A phenylalanine on a helix, touched by both chains of the starting antibody, stood at the centre of this binding site. The target was a calcium/calmodulin-dependent protein kinase II association-domain-containing protein from the Terrabacteria group, and the binder was an antibody Fv. Every structure and binding outcome described here was computed, not measured.

Target sequence: MANNPGTTEEEIWNTLHRHLHSVFSRDVATYKATTGEDLSLYEWFITPHRQDGLDFHFFMIKHGWAGTDANFRYDLWEPRLQLYGTPGAETTAVVSYTFMLSVATADETITHRQHNESRVLIKGEHGWQIVHVHKSPSWAAPYQAG

Starting binder: VH: QVQLQESGPGLVKPSETLSLTCTVSGFLNDEDLFHWVRQAPGKGLEWLGVIFYSGYTQYNTPFTSRLTISVDTSKNQFSLKLSSVTAADTAVYYCARSNIDDGMHWGQGTLVTVSS VL: EIVLTQSPDFQSVTPKEKVTITCRASQSVSDFLHWYQQKPDQSPKLLIKHASTLESGIPSRFSGSGSGTDFTLTINSLEAEDAATYYCQQMKDFPFTFGQGTKLEIK

A model of the two together, with the target as the first chain:
Amino acid sequence: MANNPGTTEEEIWNTLHRHLHSVFSRDVATYKATTGEDLSLYEWFITPHRQDGLDFHFFMIKHGWAGTDANFRYDLWEPRLQLYGTPGAETTAVVSYTFMLSVATADETITHRQHNESRVLIKGEHGWQIVHVHKSPSWAAPYQAG
Amino acid sequence: QVQLQESGPGLVKPSETLSLTCTVSGFLNDEDLFHWVRQAPGKGLEWLGVIFYSGYTQYNTPFTSRLTISVDTSKNQFSLKLSSVTAADTAVYYCARSNIDDGMHWGQGTLVTVSS
Amino acid sequence: EIVLTQSPDFQSVTPKEKVTITCRASQSVSDFLHWYQQKPDQSPKLLIKHASTLESGIPSRFSGSGSGTDFTLTINSLEAEDAATYYCQQMKDFPFTFGQGTKLEIK
């Protein structure tokens, strides 16, 4: 039975949007459902080193560090999806985009942040899950030859 | 109930490194936080730092240059190393376990005396 | 750093009386505040988690209330075994911090 590429693509993007929204909404159940337990992540604005596992991310979400009480909107600019595996039975996806976040704070200030993201998703028994995340600056290259 | 037991030398010389191990009976949970807290004689409780099951650490500000906390999930152990000790580091040292939502459950404590 | 200030530092109390201990945070800790009891020569013991939830095995005479910056531990009918030092602790943000302690003695 051939897999419908549009249906699979929609499923992957839907999983990603549920995952992203869950971070800002204190929705740990959805975060956990869309994320592999063996997650690896680079997030330069938190630490330069790779983070492994979910426990610190659960702490951040539950304690509201992502601003869960504020109005927020995000957009994915130039999104790209790459599918891998047997056609019609793909098991691996890579998504890439520039993540653009706008947050309205209590003093009516709107802040904007952006960075590049790539994520790897794996198809398991219970649907697609994110297993790797890499974030990088989108505004300047940090390297300067000495 | 999960039990915690501190172990290590009770006497440490000034300028040396204090090294303690906490052994956890039972299974470690991937949402556990493992803490070290100390209490100088007759004084209050001082939180030293925490290590997450994943290895992520946070240290109390005065200790960031001297303190290392590590976890070995294969041995159900986590440890503390505090370098360059002085008499001011004499205290009962407790290991403790919490999850990301709840408060701490404590070991029995071990007195460490820093003396020449 | 979030400072927790307990009141009183010390209280001498009569058995069967109601005792109230307060903990004030220098900034909001939401309900990520916990209470511990430490008897002489013993390790601390978790009494109340998340401001108001009684830990399993703790007598119902203990209760907690509050959120944000102002928290209260109440012992409704003090018993002799409740002579101890009581600490509040916040686990909202790093570094996690304790109050200075409240020592209760029996008259």
């Amino acid at each position: 039975m051939a897999n419908n590429p549009g249906t699979t693509e929609e499923e992957i993007w839907n999983t990603l949007h549920r995952h992203l929204h869950s971070v800002f909404s204190r929705d740990v159940a959805t975060y956990k459902a869309t994320t592999g337990e063996d997650l690896s992540l680079y997030e330069w604005f938190i630490t330069p080193h790779r983070q492994d596992g979910l426990d610190f991310h659960f702490f951040m979400i539950k304690h509201g560090w992502a601003g869960t009480d504020a109005n927020f909107r995000y957009d994915l600019w130039e999104p790209r999806l790459q599918l891998y595996g047997t056609p019609g039975a793909e098991t691996t996806a890579v998504v890439s985009y520039t993540f653009m976040l706008s947050v309205a704070t209590a003093d009516e200030t709107i802040t904007h942040r952006q960075h590049n993201e790539s994520r790897v998703l794996i198809k398991g028994e219970h649907g697609w899950q994110i297993v790797h995340v890499h974030k990088s600056p989108s505004w300047a290259a940090p390297y300067q030859a000495g | 109930q999960v039990q915690l037991q501190e172990s290590g030398p009770g006497l440490v010389k000034p300028s040396e490194t204090l090294s303690l191990t906490c052994t956890v009976s039972g299974f470690l949970n991937d949402e556990d936080l493992f803490h070290w807290v100390r209490q100088a004689p007759g004084k209050g409780l001082e939180w030293l730092g925490v290590i997450f099951y994943s290895g992520y650490t946070q240290y109390n500000t005065p200790f960031t240059s001297r303190l290392t906390i590590s976890v070995d999930t294969s041995k159900n152990q986590f440890s503390l190393k505090l370098s360059s000790v002085t008499a001011a580091d004499t205290a009962v040292y407790y290991c403790a376990r919490s999850n990301i939502d709840d408060g701490m459950h404590w070991g029995q404590g071990t007195l460490v005396t820093v003396s020449s | 750093e979030i400072v927790l200030t307990q009141s009183p530092d010390f209280q001498s109390v009569t058995p069967k009386e109601k005792v109230t201990i307060t903990c004030r945070a220098s900034q909001s800790v939401s309900d990520f505040l916990h209470w511990y009891q430490q008897k002489p020569d013993q390790s601390p013991k978790l009494l109340i988690k998340h401001a108001s939830t009684l830990e399993s095995g703790i007598p119902s005479r203990f209760s907690g209330s509050g959120s944000g910056t102002d928290f209260t531990l109440t012992i409704n009918s003090l018993e002799a075994e409740d002579a101890a030092t009581y600490y509040c602790q916040q686990m909202k943000d790093f570094p996690f911090t304790f109050g200075q302690g409240t020592k209760l003695e029996i008259k």

Numbering runs sequentially along each chain, not by an antibody scheme, and residues without a heavy-chain or light-chain label belong to the target.

That phenylalanine, F59, was surrounded by heavy-chain F52 and I100 and light-chain F94 and F96. The second heavy-chain loop, CDR-H2, hydrogen-bonded to D55, heavy-chain D101 formed a salt bridge with K62, and the light chain met H63. This design was the first running best.

## Mutant 1

Light-chain F to N at position 32 and M to Y at position 91 were annotated as reducing predicted affinity. Light-chain F32 had rested against K62 and H63, while the backbone of light-chain M91 hydrogen-bonded to H63. The mutant could not be placed reliably, so its new contacts were unknown. The starting design was kept.

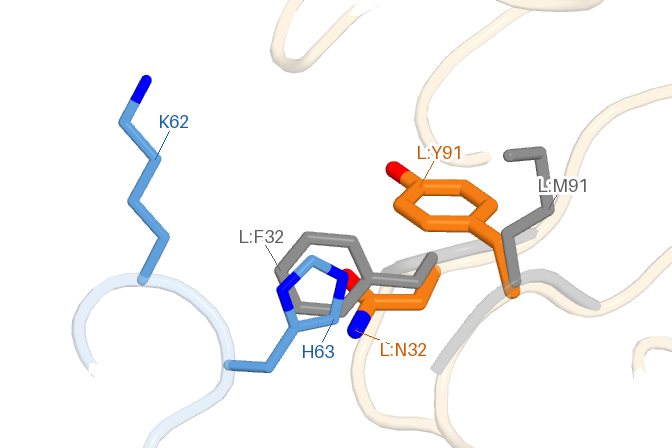
Light-chain F to N at position 32 and M to Y at position 91 are overlaid on the earlier pose, with old side chains gray, new ones orange and target K62 and H63 blue. In every panel, a dashed line is a polar contact in that particular model; the discussion ignores those that don't recur across predictions.

## Mutant 2

Our model suggested that heavy-chain Y to P at position 56, with light-chain F to Y at position 32 and F to E at position 96, hindered recognition of the target. Heavy-chain Y56 had touched F56, light-chain F32 had met K62 and H63, and light-chain F96 had touched F59. No dependable pose emerged, although placing a carboxylate beside the nonpolar F59 ring was a plausible cost. The mutations were dropped.

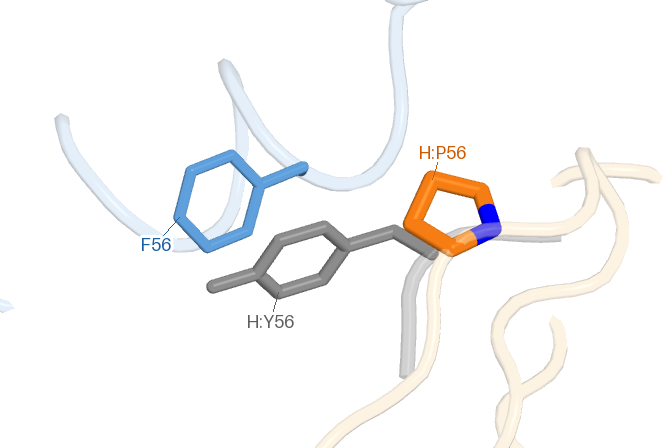
Heavy-chain Y to P at position 56 is overlaid on the earlier pose beside target F56.

## Mutant 3

Through heavy-chain F to Y at position 52 and S to G at position 54, with light-chain F to E at position 96, predicted affinity fell sharply. Heavy-chain F52 had lain against D55, F56 and F59. Glycine removed a hydroxyl that bonded to D55, and glutamate again replaced a ring touching F59. Either loss could have mattered, but the pose was too uncertain to say. The running best stood.

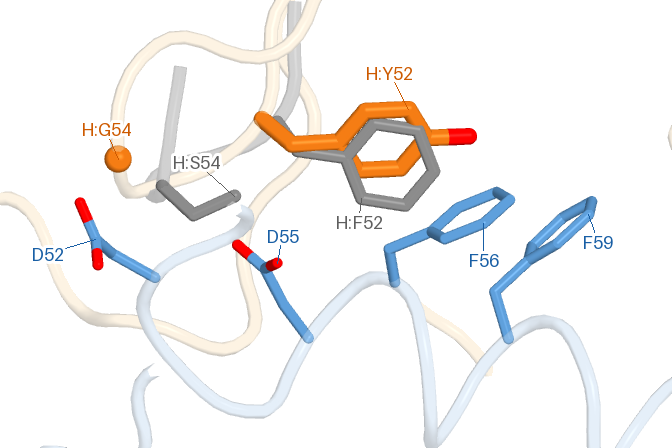
Heavy-chain F to Y at position 52 and S to G at position 54 are overlaid on the earlier pose near target D52, D55, F56 and F59.

## Mutant 4

Heavy-chain I to L at position 100 and light-chain F to L at position 94 were predicted to be strongly affinity-reducing, and were discarded. Heavy-chain I100 had spanned F58, F59 and K62, and light-chain F94 had touched F59 and W65. Both replacements remained hydrophobic, suggesting that shape mattered too, though there was no reliable pose to confirm it.

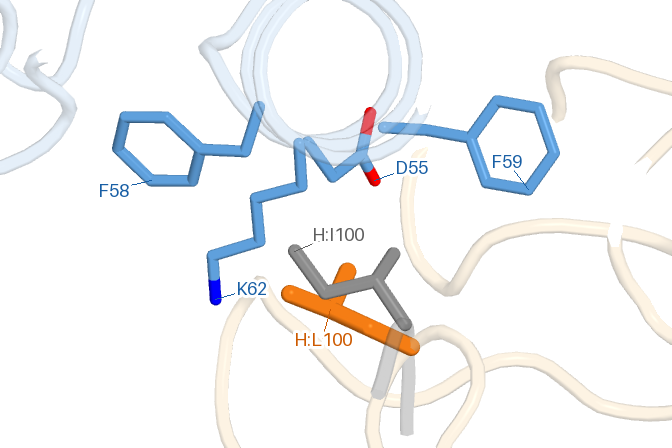
Heavy-chain I to L at position 100 is overlaid on the earlier pose among target D55, F58, F59 and K62.

## Mutant 5

Our model suggested that heavy-chain F to A at position 52, with light-chain F to L at position 32 and M to H at position 91, greatly hindered recognition. Alanine probably could not fill the space the ring had occupied against D55, F56 and F59. However, two partners of H63 changed as well, and the complex was unresolved. Nothing was carried forward.

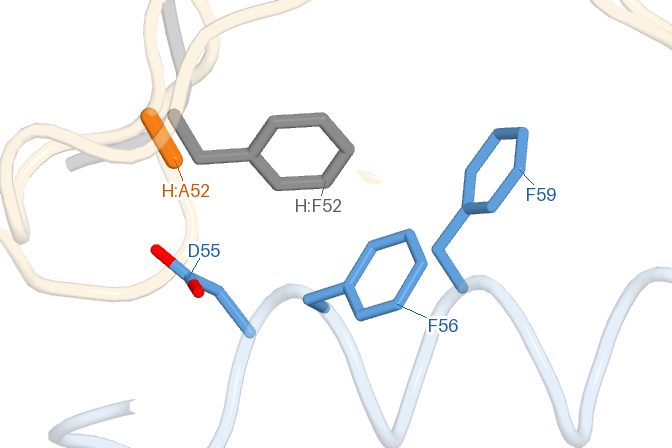
Heavy-chain F to A at position 52 is overlaid on the earlier pose against target D55, F56 and F59.

## Mutant 6

Through heavy-chain F to Y at position 52 and S to Y at position 54, with light-chain F to M at position 32, expected affinity dropped steeply. Two tyrosines may have crowded the place where serine had bonded to D55, while methionine replaced the ring beside K62 and H63. Without a trustworthy pose, this remained conjecture. The starting design stayed.

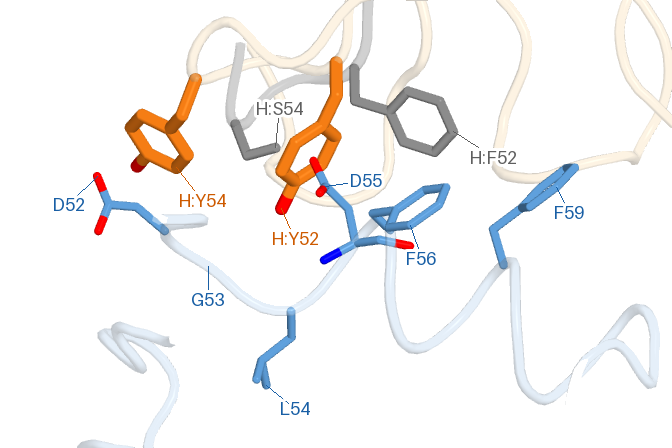
Heavy-chain F to Y at position 52 and S to Y at position 54 are overlaid on the earlier pose near target D52, D55, F56 and F59.

## Mutant 7

Heavy-chain S to A at position 54 and Y to T at position 56, with light-chain F to L at position 94, were annotated as roughly neutral for predicted affinity. Alanine lost the side-chain bond to D55 but kept the backbone one, and threonine still touched F56. Leucine retained F59 and exchanged W65 for F56, while heavy-chain E31 left F58. These smaller residues seemed tolerable together, but the running best was unchanged. Because mutant 4 shared the light-chain leucine, suspicion there shifted toward its heavy-chain mutation.

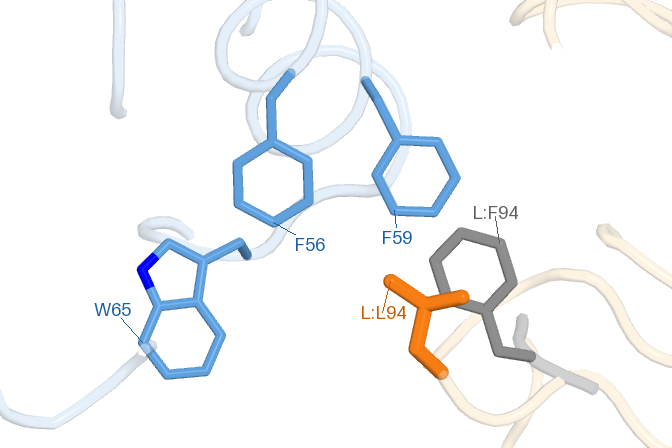
Light-chain F to L at position 94 is shown with target F56, F59 and W65.

## Mutant 8

Our model suggested that heavy-chain L to Y at position 33 and light-chain F to S at position 32 enhanced recognition. The leucine had made no lasting contact, whereas tyrosine joined the rings around F59. Serine gave up K62 but stayed against H63 and added a hydrogen bond, a natural pairing of hydroxyl and imidazole.

Elsewhere, heavy-chain I100 reached V28 and light-chain K92 bonded to the G64 backbone. Heavy-chain D101 lost its packing against K62, and light-chain M91 its backbone bond to H63. Neither mutation could be credited alone, and both entered the new running best.

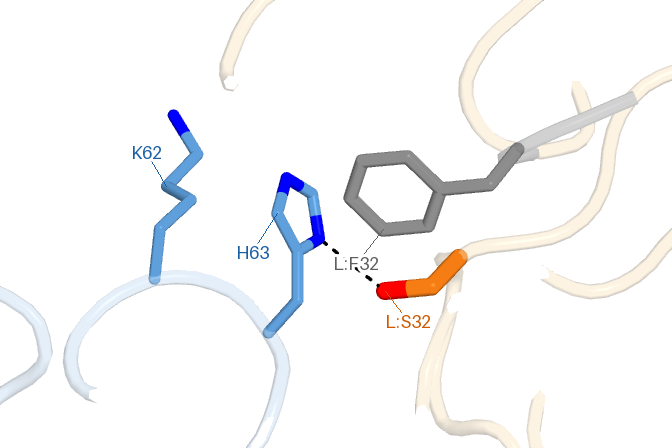
Light-chain F to S at position 32 is shown with target K62 and H63.

## Mutant 9

Through heavy-chain D to N at position 32 and Y to K at position 53, with light-chain M to E at position 91, computed affinity fell greatly. Asparagine grazed D55 where aspartate had lacked a stable contact, and lysine preserved the backbone bond to D55. Glutamate sat closer to F59 and H63 than methionine had, bonding to H63 through its backbone.

Heavy-chain Y56 gained I46 and T47, but heavy-chain I100 lost V28 and a backbone bond to H63. The salt bridge from heavy-chain D101 to K62 disappeared, and light-chain K92 approached the likewise positive R26. Poorer charge pairing may have outweighed the added packing, and the mutant was dropped.

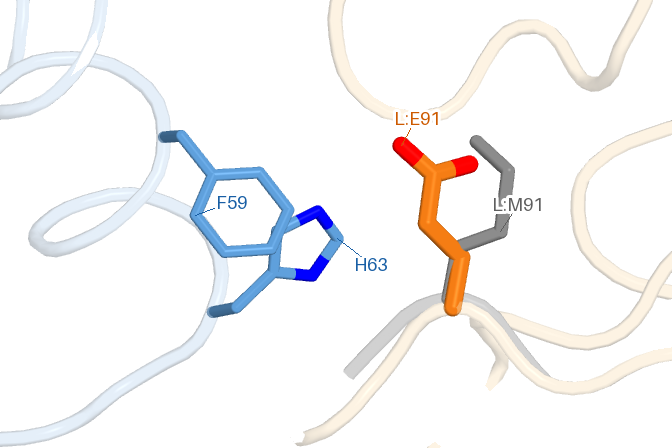
Light-chain M to E at position 91 is shown with target F59 and H63.

## Mutant 10

Heavy-chain D to N at position 32 and light-chain M to E at position 91 were predicted to be strongly affinity-reducing. The aspartate had held no regular contact, the methionine had only brushed F59 and H63, and the mutant had no reliable pose, so contacts did not explain the result. The decline evidently did not require heavy-chain K53. Mutant 8 remained the running best.

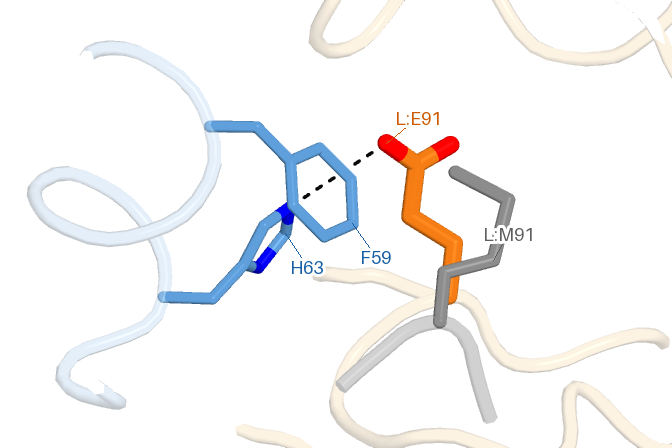
Light-chain M to E at position 91 appears beside target F59 and H63.

## Mutant 11

Our model suggested that heavy-chain D to Y at position 30, Y to I at position 33 and Y to V at position 56 severely hindered recognition. The aspartate had only skimmed D55, but the tyrosines had lain against F59 and F56, respectively. No convincing pose was found. Since mutant 7 had tolerated a small branched residue at heavy-chain position 56, losing the ring beside F59 seemed a likelier cost. None was kept.

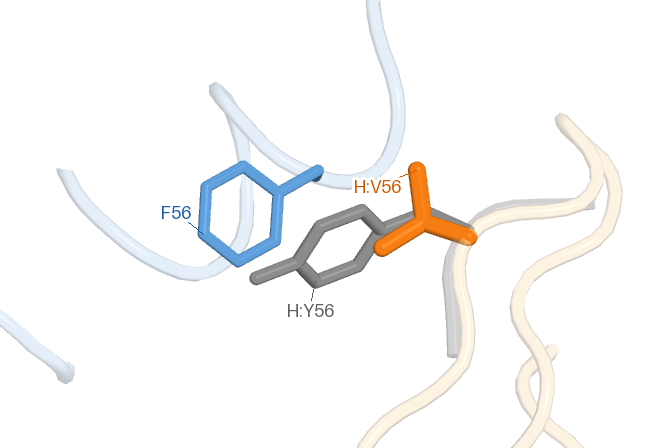
Heavy-chain Y to V at position 56 is overlaid on the earlier pose beside target F56.

## Mutant 12

Through heavy-chain F to W at position 52, with light-chain S to W at position 30 and S to Q at position 32, predicted affinity fell sharply. Heavy-chain W52 still met D55, F56 and F59, and light-chain Q32 still bonded to H63. Light-chain W30 brushed A66 and G67, as serine had, and also W65. The lost bond from light-chain K92 to G64 hardly explained so large a decline, though the extra bulk may have strained the fit. The mutant was set aside.

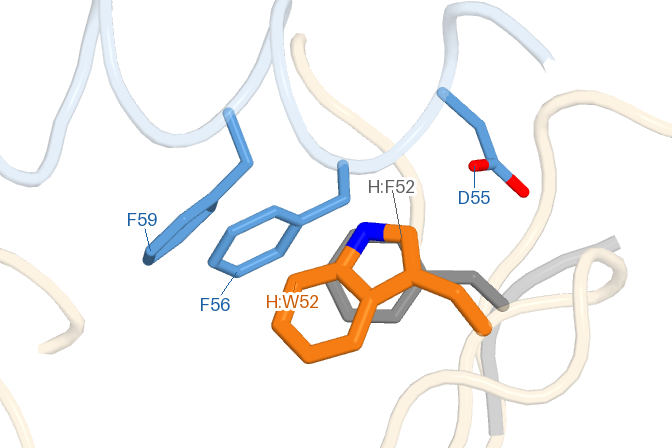
Heavy-chain F to W at position 52 is shown with target D55, F56 and F59.

## Mutant 13

Heavy-chain Y to K at position 53 and M to A at position 104, with light-chain M to E at position 91, were annotated as enhancing predicted affinity, and all entered the running best. Lysine kept the backbone bond to D55, glutamate only grazed F59 and H63 as methionine had, and heavy-chain position 104 made no lasting contact before or after. Heavy-chain Y56 gained T47, but contacts otherwise explained little.

Mutant 9 had carried the same lysine and glutamate. The contrast suggested that heavy-chain N32 was harmful, that heavy-chain A104 helped indirectly, or both.

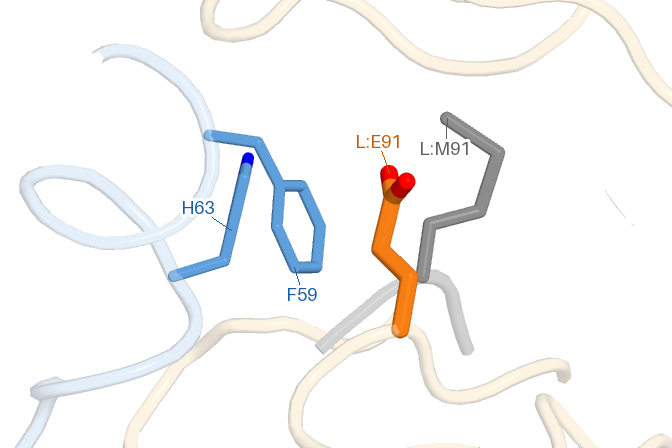
Light-chain M to E at position 91 is drawn near target F59 and H63.

## Mutant 14

Our model suggested that light-chain D to R at position 31, S to F at position 32 and E to F at position 91 greatly hindered recognition. Arginine abolished a salt bridge to R26, and light-chain F32 touched H63 without serine's hydrogen bond. Light-chain F91 gained a backbone bond to H63, while heavy-chain I100 traded its own for packing and lost V28 and F58. New salt bridges, from heavy-chain D30 to target K32 and heavy-chain E31 to K62, apparently did not compensate. The running best stood.

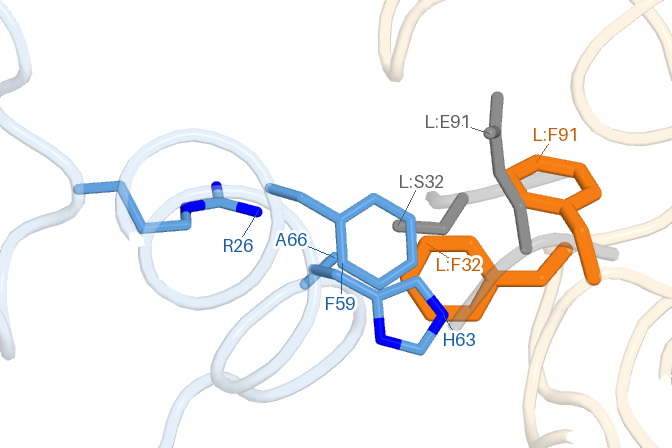
Light-chain S to F at position 32 and E to F at position 91 are shown with target R26, F59, H63 and A66.

## Mutant 15

Through heavy-chain Y to W at position 56 and light-chain E to T at position 91, modelled affinity fell. Tryptophan kept F56 but exchanged T47 for Q51, and threonine remained marginal to F59 and H63. Light-chain K92 gained bonds to the H63 and A66 backbones, while light-chain F94 lost F56. The larger ring may have disturbed packing around F56. Neither mutation was retained.

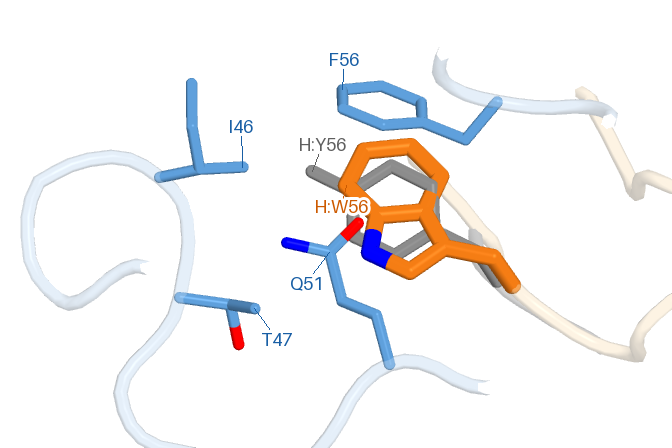
Heavy-chain Y to W at position 56 is shown with target I46, T47, Q51 and F56.

## Mutant 16

Heavy-chain A to I at position 104, with light-chain D to N at position 31 and S to F at position 32, was predicted to be strongly affinity-reducing. Isoleucine, like alanine, made no stable contact. Neutral asparagine lost the R26 salt bridge, and phenylalanine lost the hydrogen bond to H63.

Light-chain E91 gained bonds to H63 and heavy-chain D30 paired with target K32, but heavy-chain Y56 left T47, and the bonds from heavy-chain I100 to H63 and light-chain K92 to G64 vanished. As in mutant 14, this pointed to the value of light-chain D31 and S32 as a pair. The mutant was discarded.

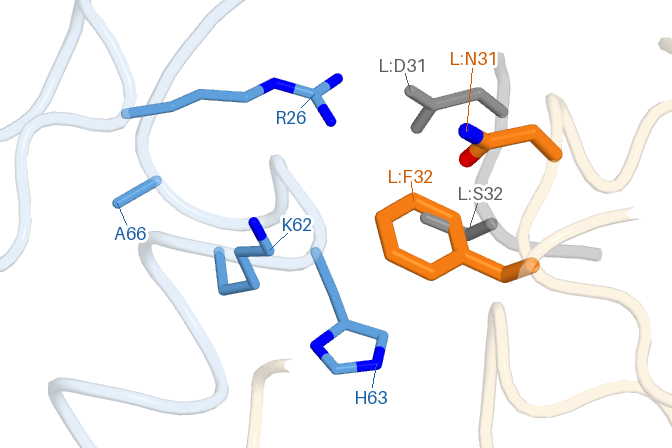
Light-chain D to N at position 31 and S to F at position 32 are shown with target R26, K62, H63 and A66.

## Mutant 17

Our model suggested that heavy-chain Y to A at position 33, with light-chain K to L at position 92 and F to D at position 94, severely hindered recognition. Both rings had touched F59, the light-chain one also F56, and the lysine had bonded to the G64 backbone and rested on A66. The new pose was uncertain, but removing rings and adding charge probably suited this nonpolar patch poorly. The mutations were dropped.

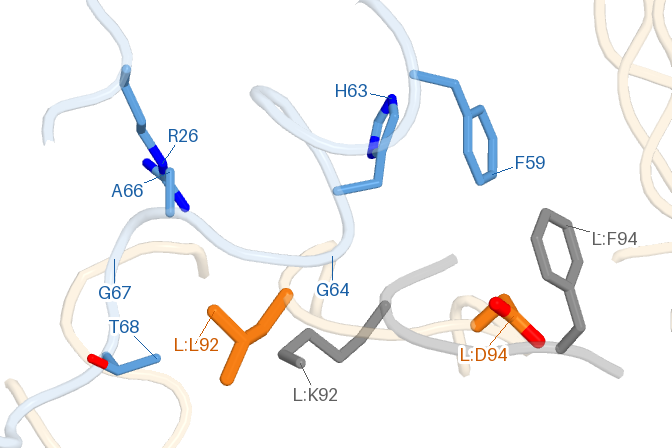
Light-chain K to L at position 92 and F to D at position 94 are overlaid on the earlier pose near target R26, F59, H63, G64 and A66.

## The resulting design

Mutant 13 was the best overall, with far better predicted binding than the start and a moderately confident interface. It carried heavy-chain Y33, K53 and A104 and light-chain S32 and E91.

Final binder: VH: QVQLQESGPGLVKPSETLSLTCTVSGFLNDEDYFHWVRQAPGKGLEWLGVIFKSGYTQYNTPFTSRLTISVDTSKNQFSLKLSSVTAADTAVYYCARSNIDDGAHWGQGTLVTVSS VL: EIVLTQSPDFQSVTPKEKVTITCRASQSVSDSLHWYQQKPDQSPKLLIKHASTLESGIPSRFSGSGSGTDFTLTINSLEAEDAATYYCQQEKDFPFTFGQGTKLEIK

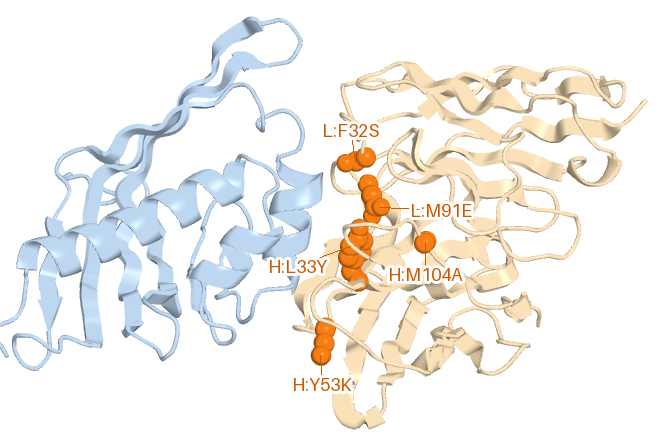
The whole final complex is shown with the target pale blue, the binder pale orange and side chains that differ from the start as orange spheres.

The predictions favored a hydrophobic enclosure for F59 and its neighbours F56 and F58, built from heavy-chain Y33, F52 and I100 and light-chain F94 and F96. Around it they favored matched polar partners: the CDR-H2 backbone for D55, acidic heavy-chain D101 for K62, acidic light-chain D31 for R26, the small hydroxyl-bearing light-chain S32 for H63, and light-chain K92 as a donor to the G64 backbone. Smaller residues at heavy-chain positions 54 and 56 and light-chain position 94 were tolerated together in the starting design.

The predictions disfavored acids in place of the light-chain rings beside F59, replacement of heavy-chain D32, Y33, F52 or I100, tryptophan at heavy-chain position 56, loss of the acid facing R26, and bulk in place of the serine facing H63. Because every mutant combined mutations, each of these single-position preferences remained an inference.